# Reshaping a minibinder for a Tumebacillus sigma factor domain

The target is an RNA polymerase sigma factor 70 region 4 type 2 domain-containing protein from Tumebacillus.

Target sequence: MGMVKRDIDKGRRMADVFDYGSTAALKTALRSLHKLRLSAEQGCPTAQAILIDLKTALGEYKSDEVLGRVVVTDRQKEAIVLHLIDDRSLQETAQLLGVDPTAISHRVASGLKRMMHFLQTGRAA

Starting minibinder: SRAEEGIEILKQIAAAADRGDRAAADELVKDLSPEEQDFFEYRFNRLRRAKSPEFKRIIHRQGVGIIRHFYEQ

The predicted pose of the binder on its target:
């Protein structure tokens, strides 16, 4: 009985939702990070796999197999964490980081493209 | 054990992904639970898209570790 049930009220498989084919799908995954963490803690292996992939792409895991390469810059990571994971507005994120909201929007967009490329190909920029 | 069975399935999923053979992957998991099917479908997609043998090996080892975590230890 160690299997974790899928989220039955979704009606869709996580493999279909988290395909990394667009930055919109990646945004959804990042905004769901705490739910993914909880599902993995409840024994859902797909949620654990997704969580590992997202954290690796953000630079949260160090691995000699990633060879210390940077997928996203520190500035991109900060913007993504505050805006997408912590659900702060672009304006609030900009205020916290001392930059224009346009810079935050650009950092998030560029970081998502780098994360998506890594998740699809295994190559860091 | 359940972990050993899952690891064998993952090996065959990786071979199917190298061929791009989704039908073979679906056949391998057809009698497993929806949660297991979801997991192996996610791994198939990741393995199929990986461009280098080194990245494929990383993805494969992660899958083995996840299977052992949830079925053994």
């Amino acid at each position: 009985m160690g299997m974790v049930k899928r989220d039955i009220d979704k009606g869709r498989r996580m493999a279909d939702v988290f395909d990394y084919g667009s930055t919109a799908a990646l945004k959804t995954a990042l905004r769901s990070l705490h739910k993914l963490r909880l599902s993995a803690e409840q024994g859902c292996p797909t949620a654990q796999a997704i969580l590992i992939d997202l954290k690796t792409a953000l630079g949260e895991y160090k691995s000699d197999e990633v060879l210390g390469r940077v997928v996203v810059t520190d500035r991109q990571k900060e913007a993504i964490v505050l805006h997408l994971i912590d659900d702060r507005s672009l304006q609030e994120t900009a205020q916290l980081l001392g930059v224009d909201p346009t810079a935050i929007s650009h950092r998030v967009a560029s970081g998502l493209k780098r994360m998506m490329h890594f998740l699809q190909t295994g190559r860091a920029a | 054990s359940r972990a050993e069975e899952g690891i064998e399935i993952l090996k065959q999923i990786a071979a199917a992904a190298d061929r791009g053979d989704r039908a073979a992957a679906d056949e391998l998991v057809k009698d497993l639970s929806p949660e297991e099917q979801d997991f192996f479908e996610y791994r198939f997609n990741r393995l199929r898209r990986a461009k280098s043998p080194e990245f494929k090996r990383i993805i494969h080892r992660q899958g083995v570790g996840i299977i052992r975590h949830f079925y053994e230890q």

Every structure and outcome here is a computed prediction, and none comes from measurement.

## Candidate 1: E35Q, R49N, F70Y

Q: In the starting binder, our first parent, Glu35 grazes target Thr46, Arg49 hydrogen-bonds to the backbone of target Asp19, and Phe70 rests against target Gly43, Cys44, Pro45 and Gln48. Does this candidate retain less affinity?

A: No, it is predicted to hold more and becomes the parent. Gln35 and Tyr70 both meet target Pro45, while Asn49 makes little contact. Binder Lys51 gains a backbone hydrogen bond with target Gln120, and binder Phe55 extends its packing nearby. A closer fit at both patches may explain the gain, though no single change can be credited.

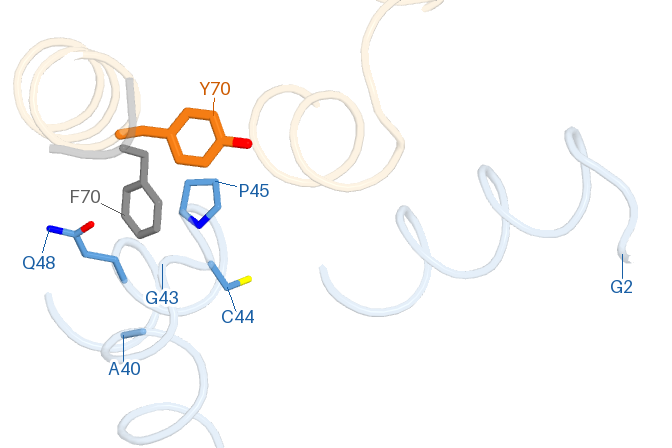
F70Y beside target Gly43, Cys44, Pro45 and Gln48, with the old side chain gray, the new one orange and target residues blue. Each close-up shows one of several predicted models, with close polar atoms joined by dashes; a bond that most other predictions lack is treated as absent in the text.

## Candidate 2: Y42W, R46S, F55T

Q: Binder Tyr42 nestles among target Ala15, Phe18, Tyr20, Thr46, Ala49 and Ile50, hydrogen-bonding to Tyr20 and Asp53. Binder Arg46 salt-bridges to that aspartate, and Phe55 lies along target Leu119 to Gly122. Is replacing them harmful or helpful?

A: Very harmful, the prediction says. The binder adopts a different pose, with Trp42 against target Phe118 and Leu119 and Thr55 beside target Gln48. The larger ring may not fit the old pocket, and serine cannot keep the salt bridge.

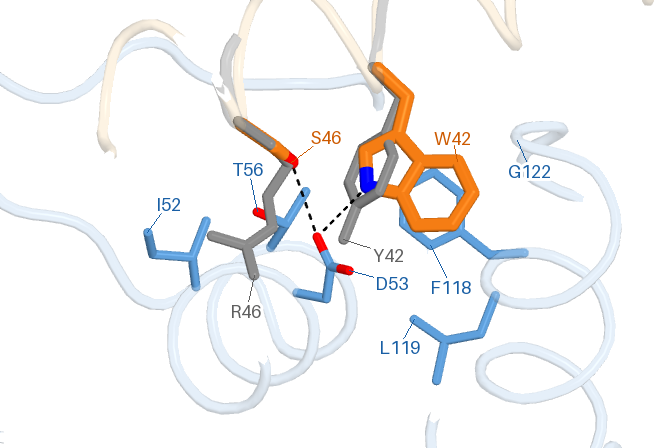
Y42W and R46S near target Asp53, Phe118 and Leu119, with the old binder overlaid on the new pose.

## Candidate 3: Q37M, F55S, R61K

Q: Binder Gln37 has no lasting partner, Phe55 covers target Leu119 to Gly122, and Arg61 pairs with target Glu65. Is binding better after these changes, or not?

A: Not better; it is predicted to be about unchanged, so the parent stays. Ser55 hydrogen-bonds to the backbone of target Gln120, Lys61 lets go, and binder Arg43 pairs with target Asp53. New polar contacts may offset the losses.

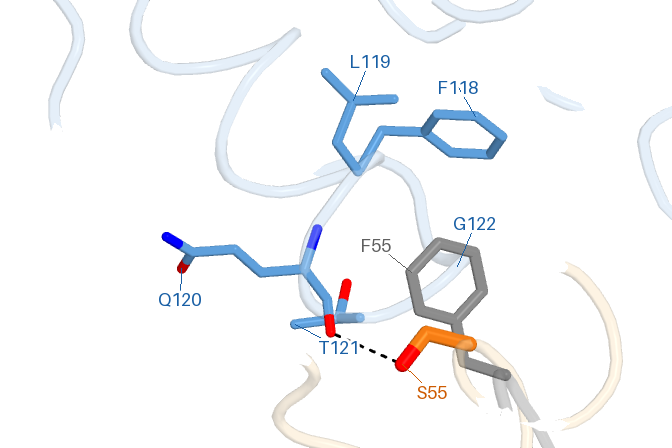
F55S alongside target Phe118 to Gly122.

## Candidate 4: D38N, N49L, R61M

Q: Binder Asp38 hydrogen-bonds to target Thr46 and the Ala15 backbone, Asn49 skims target Asp19, and Arg61 pairs with target Glu65. With these replaced, does the binder hold on any differently?

A: Not really; modelled binding is similar, and the parent is kept. Asn38 loses those hydrogen bonds but packs against target Met14 and Thr46, while Met61 disengages. Leu49 settles on target Asp19, Tyr20 and Gly21, perhaps compensating.

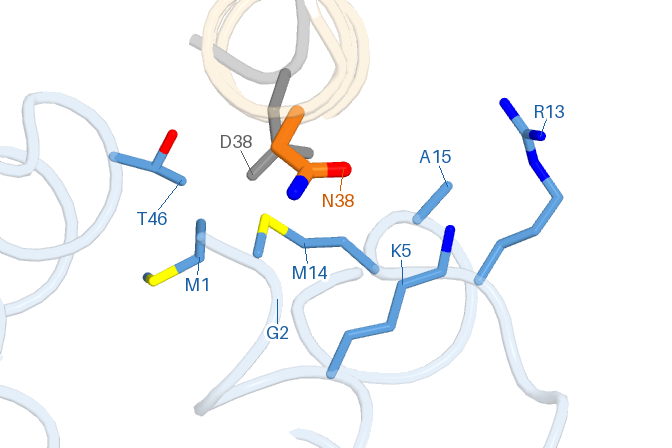
D38N near target Met14, Ala15 and Thr46.

## Candidate 5: D38R, E41P, A50E

Q: Binder Asp38 bonds to target Ala15 and Thr46, Glu41 touches target Ala15 near the like-charged Asp16, and Ala50 brushes target Gln120. How should this candidate rank against the parent?

A: Far below it in predicted binding. No reliable pose emerges, so the reasons are guesses: proline may distort the binder's third helix, and arginine reverses the charge at a closely fitted spot.

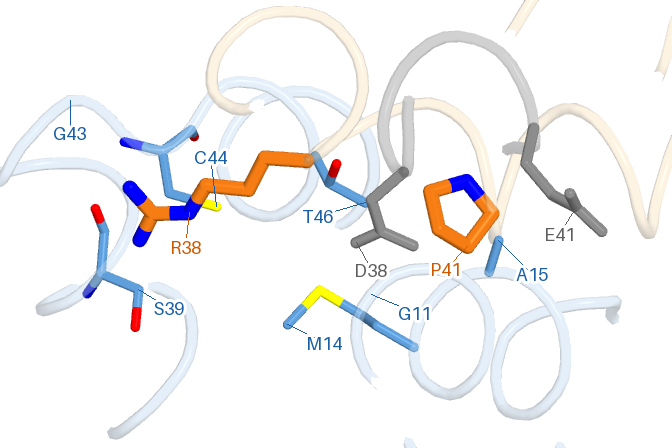
D38R and E41P overlaid on the parent's pose, near target Met14, Ala15 and Thr46.

## Candidate 6: Q35H, F39D, R61Y

Q: Binder Gln35 and Phe39 lean on target Pro45, with the Phe39 backbone hydrogen-bonding to target Thr46. Binder Arg61 pairs with target Glu65. Does this candidate retain less affinity?

A: Yes, far less is predicted. His35 still reaches target Pro45, but Asp39 loses both the packing and the backbone bond, and Tyr61 finds no partner. Replacing a ring with a charge beside nonpolar proline is the likeliest problem.

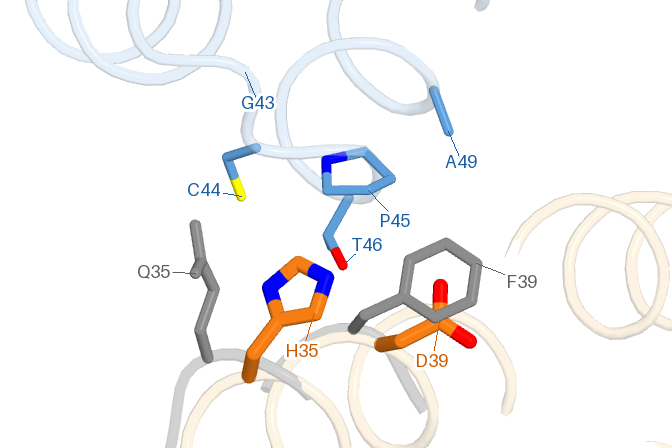
Q35H and F39D beside target Cys44, Pro45 and Thr46.

## Candidate 7: F39Y, E41K, Q62S

Q: Binder Phe39 covers target Pro45, Glu41 sits near negatively charged target Asp16, and Gln62 just reaches target Ile52 and Asp53. Are these changes harmful or helpful?

A: Neither, by the prediction, so the parent remains. Tyr39 preserves the old contacts, suggesting that either ring suits this position. Lys41 gains a salt bridge to target Asp16, possibly offset by binder Lys51 losing contacts with target Gln120 and Thr121.

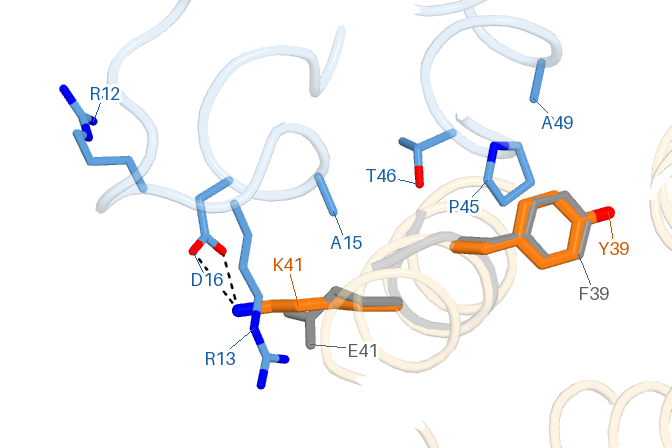
E41K and F39Y with target Ala15, Asp16, Pro45 and Thr46.

## Candidate 8: N49F, I66W, Y70I

Q: Binder Asn49 makes only glancing contact, Ile66 fits against target Pro45, Gln48, Ala49 and Ile52, and Tyr70 also touches that proline. Is binding better after these changes?

A: No, it is predicted to be far worse, and the binder's placement is uncertain. Tryptophan may be too bulky for the space isoleucine fills, although the other changes could contribute.

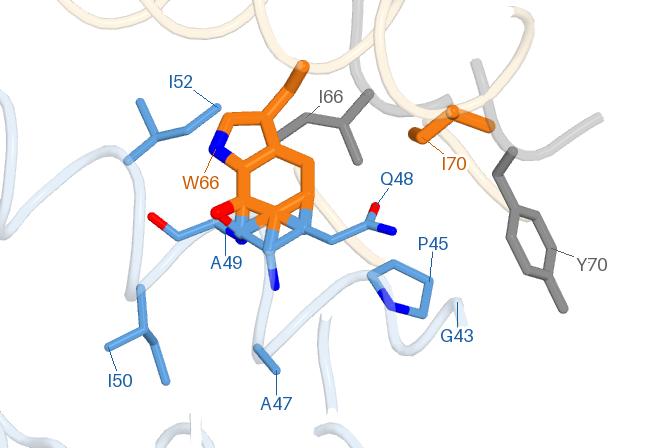
I66W and Y70I near target Pro45, Gln48, Ala49 and Ile52.

## Candidate 9: Q35L, F39R, N49Y

Q: Binder Gln35 and Phe39 both contact target Pro45, while Asn49 brushes target Asp19 and Gln120. If we swap in this candidate, does the binder hold on differently?

A: Yes, it is expected to lose much of its hold. There is no dependable pose to inspect, but as in candidate 6, a charge at binder position 39 may suit the proline surface poorly.

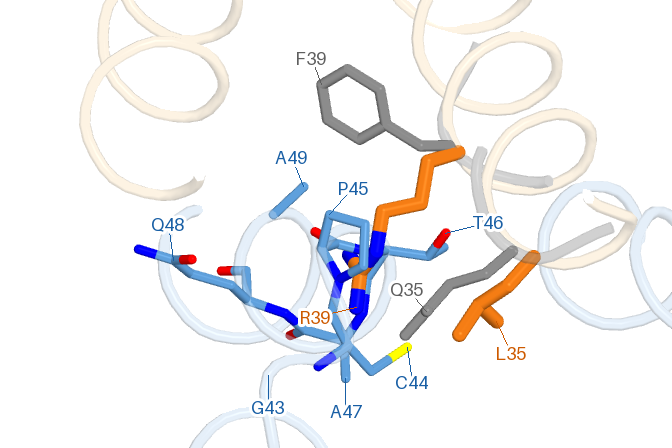
F39R and Q35L overlaid on the parent's pose, beside target Cys44, Pro45 and Thr46.

## Candidate 10: F39M, F55K, Y70L

Q: Binder Phe39 and Tyr70 press on target Pro45, and Phe55 lines target Leu119 to Gly122. Where does a candidate without these rings rank?

A: Far below the parent in computed binding, with no settled pose. Methionine and leucine are still hydrophobic, so the target's proline may prefer flat aromatic faces. The effect of Lys55 cannot be separated out.

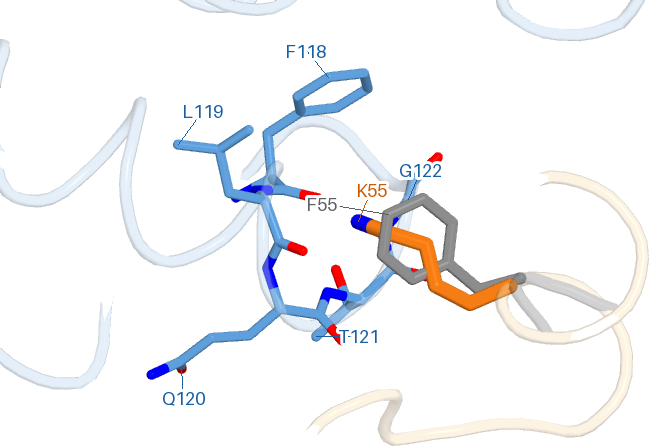
F55K overlaid on the parent's pose, along target Phe118 to Gly122.

## Candidate 11: D38S, R46K, I58L

Q: Binder Asp38 bonds to target Ala15 and Thr46. Binder Arg46 spans target Tyr20, Asp53 and the Leu119 backbone, while Ile58 touches target Glu65. Does this candidate retain less affinity?

A: Yes, predicted affinity drops. Ser38 keeps only target Thr46, Lys46 keeps only target Asp53, and Leu58 loses contact. Lysine preserves the charge, but arginine's broad tip probably ties more of the surface together.

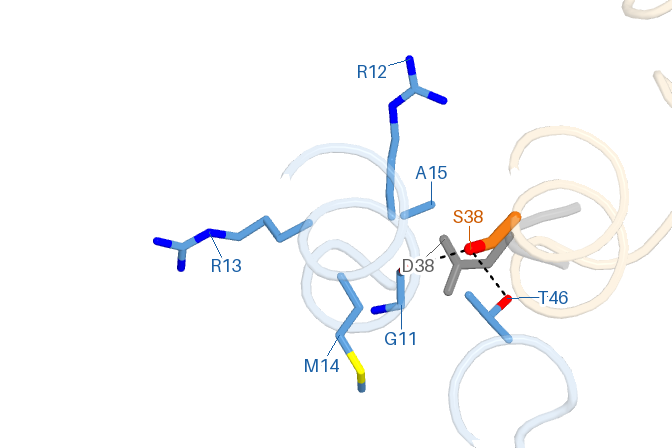
D38S near target Met14, Ala15 and Thr46.

## Candidate 12: D38T, R46H, I58L

Q: Again, binder Asp38 links target Ala15 and Thr46, Arg46 salt-bridges to target Asp53, and Ile58 meets target Glu65. Are these replacements harmful or helpful?

A: Very harmful, according to the prediction. Thr38 touches target Thr46 without either hydrogen bond. His46 keeps target Tyr20 and Leu119 but loses the salt bridge, and Leu58 shifts to target Val66. The combined polar losses probably matter most.

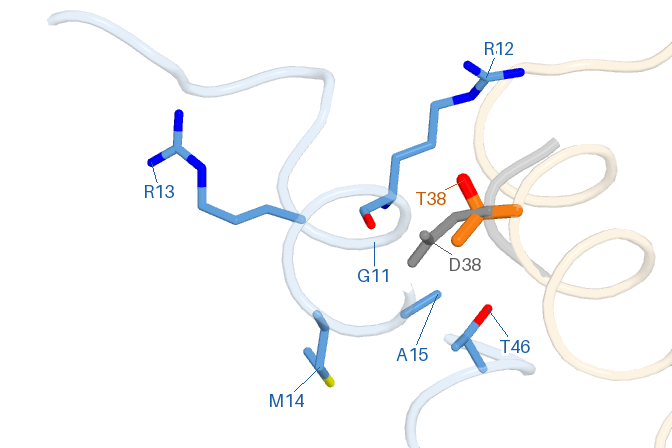
D38T beside target Met14, Ala15 and Thr46.

## Candidate 13: Y42Q, R43M, Y70F

Q: Binder Tyr42 fills the pocket around target Tyr20 and Ile50, Arg43 grazes target Ala49 and Asp53, and Tyr70 meets target Pro45. Is binding better afterward, or not?

A: It is not. Modelled binding is far worse, with no trustworthy pose. Since Phe70 simply restores a starting residue, suspicion falls mainly on Gln42, which lacks a ring to fill the pocket.

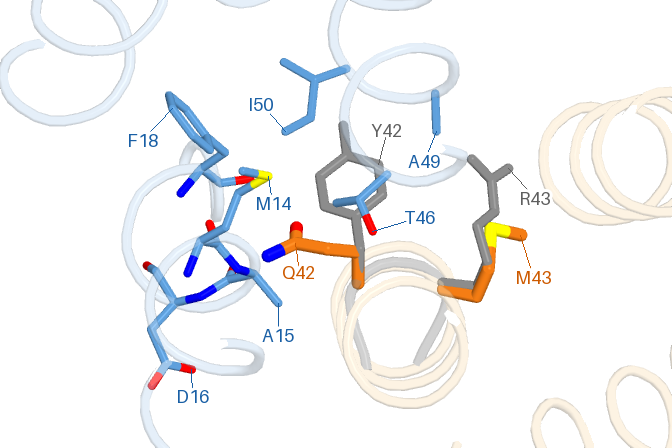
Y42Q and R43M overlaid on the parent's pose, near target Ala15, Phe18, Ala49 and Ile50.

## Candidate 14: R48K, F55A, H60F

Q: Binder Arg48 and His60 have no persistent target contacts, while Phe55 rests along target Leu119 to Gly122. With these swapped, does the binder hold on any differently?

A: Yes, it is predicted to hold on better, and this becomes the parent. Lys48 salt-bridges to target Asp19, Ala55 still touches target Thr121, and binder Arg43 pairs with target Asp53. Phe60 makes no steady contact. The added charge pairs may drive the gain, perhaps helped by the smaller alanine letting the binder settle.

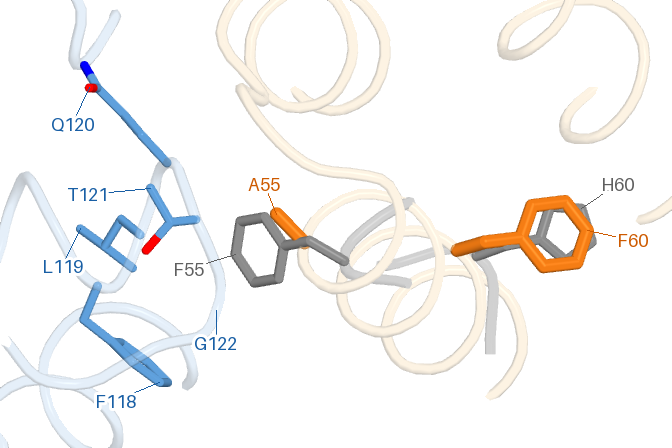
F55A and H60F, shown with target Phe118 to Gly122.

## Candidate 15: D38S, E54K, I59V

Q: Binder Asp38 now hydrogen-bonds to the target's Met14 and Ala15 backbone as well as Thr46. Binder Glu54 pairs with target Arg123, and Ile59 skims target Leu119. How should this candidate rank?

A: Far below the parent in predicted binding. Ser38 holds only target Thr46, and Lys54 trades the salt bridge for contact with target Gly122. Lost backbone bonds and the charge reversal probably both cost something.

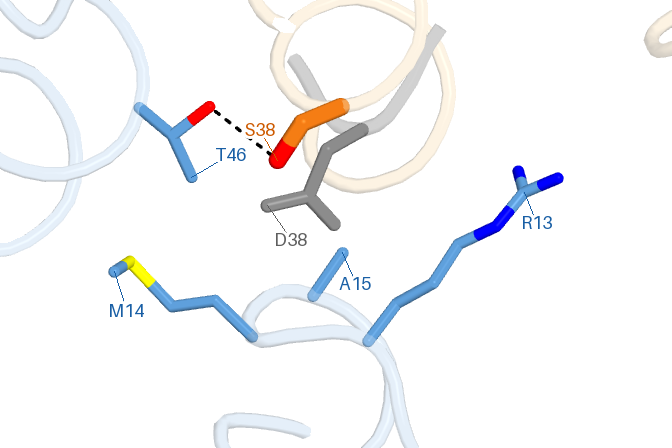
D38S with target Arg13, Met14, Ala15 and Thr46.

## Candidate 16: F39L, R61L, Y70D

Q: Binder Phe39 and Tyr70 sit against target Pro45, and Arg61 salt-bridges to target Glu65. Does this candidate retain less affinity than the parent?

A: Yes, its computed affinity is lower. Leu39 keeps the old contacts, but Asp70 scarcely reaches the proline, and Leu61 touches the glutamate without a charge pair. Thinner cover over target Pro45 is a plausible cause.

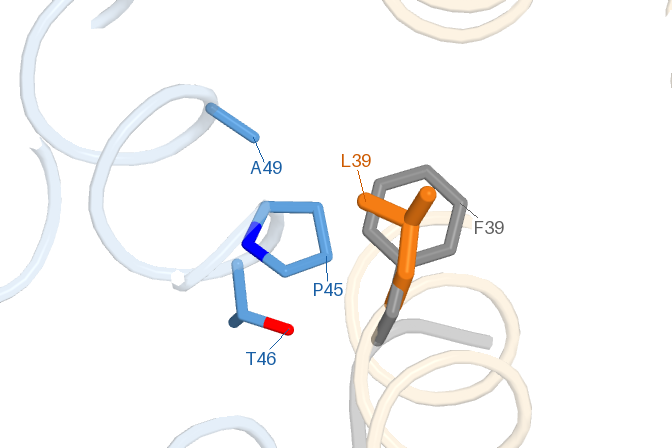
F39L beside target Pro45, Thr46 and Ala49.

## Candidate 17: E54D, A55P, I66D

Q: Binder Glu54 pairs with target Arg123, Ala55 touches target Thr121, and Ile66 sits among target Pro45, Gln48, Ala49 and Ile52. Is changing them harmful or helpful?

A: Severely harmful in the prediction, which leaves the pose unresolved. Asp66 would push a charge into a largely nonpolar patch, and Pro55 may disturb the binder's fourth helix.

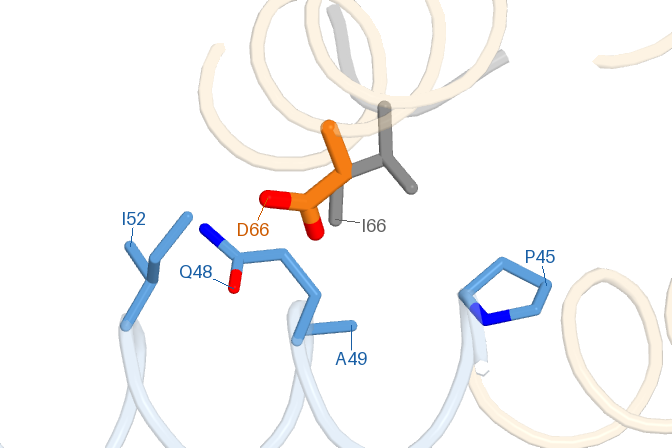
I66D near target Pro45, Gln48, Ala49 and Ile52.

## Candidate 18: Y42K, A50M, Y70F

Q: Binder Tyr42 occupies its pocket, bonding to target Tyr20 and Asp53. Binder Ala50 grazes target Gln120, and Tyr70 contacts target Pro45. Is binding better after these changes?

A: No, it is expected to be far worse, and no convincing pose appears. Lysine could in principle pair with the aspartate, but it probably cannot replace the ring against the pocket's nonpolar walls.

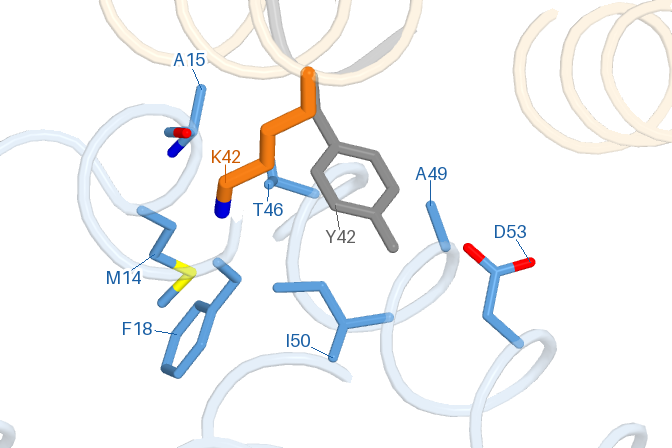
Y42K overlaid on the parent's pose, among target Ala15, Phe18, Ile50 and Asp53.

## Candidate 19: E41L, R43K, H69N

Q: Binder Glu41 pairs with target Arg13 and touches Ala15, but lies near the target's like-charged Asp16. Binder Arg43 pairs with target Asp53, and His69 brushes target Gln48. Does this candidate hold on differently?

A: Yes, its predicted hold improves, and the changes are kept. Leu41 packs against target Arg13, while Lys43 and Asn69 make little or no contact. Both old salt bridges disappear, but binder Arg22 gains one with target Asp16. Relieving repulsion may help, though Lys41 also removes it in candidate 7 with no net gain, so the contacts explain this only partly.

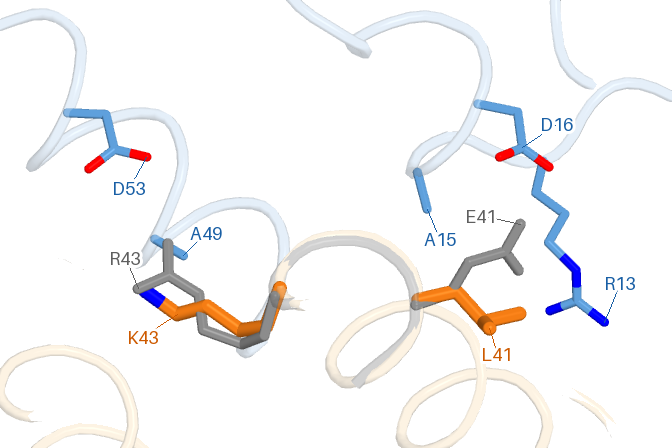
E41L and R43K with target Arg13, Asp16, Ala49 and Asp53.

## What this target wants from a binder

Candidate 19 is the best design overall, with predicted binding far better than the start and a confidently modelled interface. It carries all the changes from candidates 1, 14 and 19.

Final sequence: SRAEEGIEILKQIAAAADRGDRAAADELVKDLSPQEQDFFLYKFNRLKNAKSPEAKRIIFRQGVGIIRNYYEQ

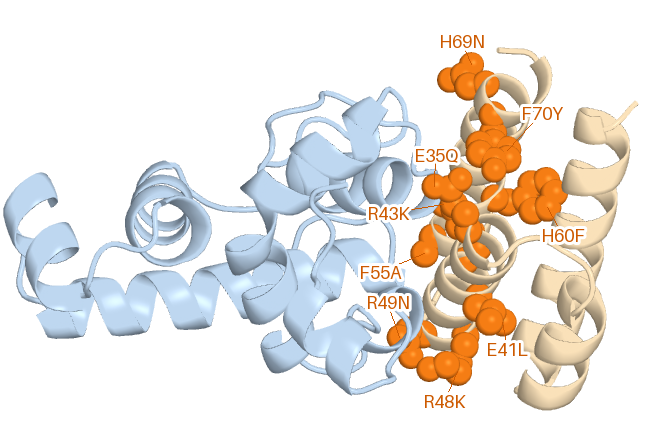
The final complex, with the target pale blue, the binder pale orange and side chains that differ from the start as orange spheres.

Because changes come in groups, each position's preference is an inference. The predictions favor a core on the binder's third helix. Tyr42 fills a mostly nonpolar pocket and bonds to target Asp53, while Arg46 links that aspartate with target Tyr20 and Leu119. Binder Asp38 accepts hydrogen bonds from the target's backbone and Thr46; among its replacements, only asparagine appears in a candidate that keeps level.

Around target Pro45, the predictions favor aromatic rings at binder positions 39 and 70 and a compact hydrophobic residue, isoleucine, at 66. At the edges they favor complementary charges, such as binder Lys48 facing target Asp19 and binder Glu54 facing target Arg123. Other binder positions look more forgiving: 41 accepts leucine or lysine, 55 can shrink to alanine or serine, and 61 can lose its salt bridge.

The predictions argue against charges facing target Pro45, extra bulk at binder position 66, prolines in the contacting helices, and replacing binder Tyr42 or Arg46, even with a similar residue.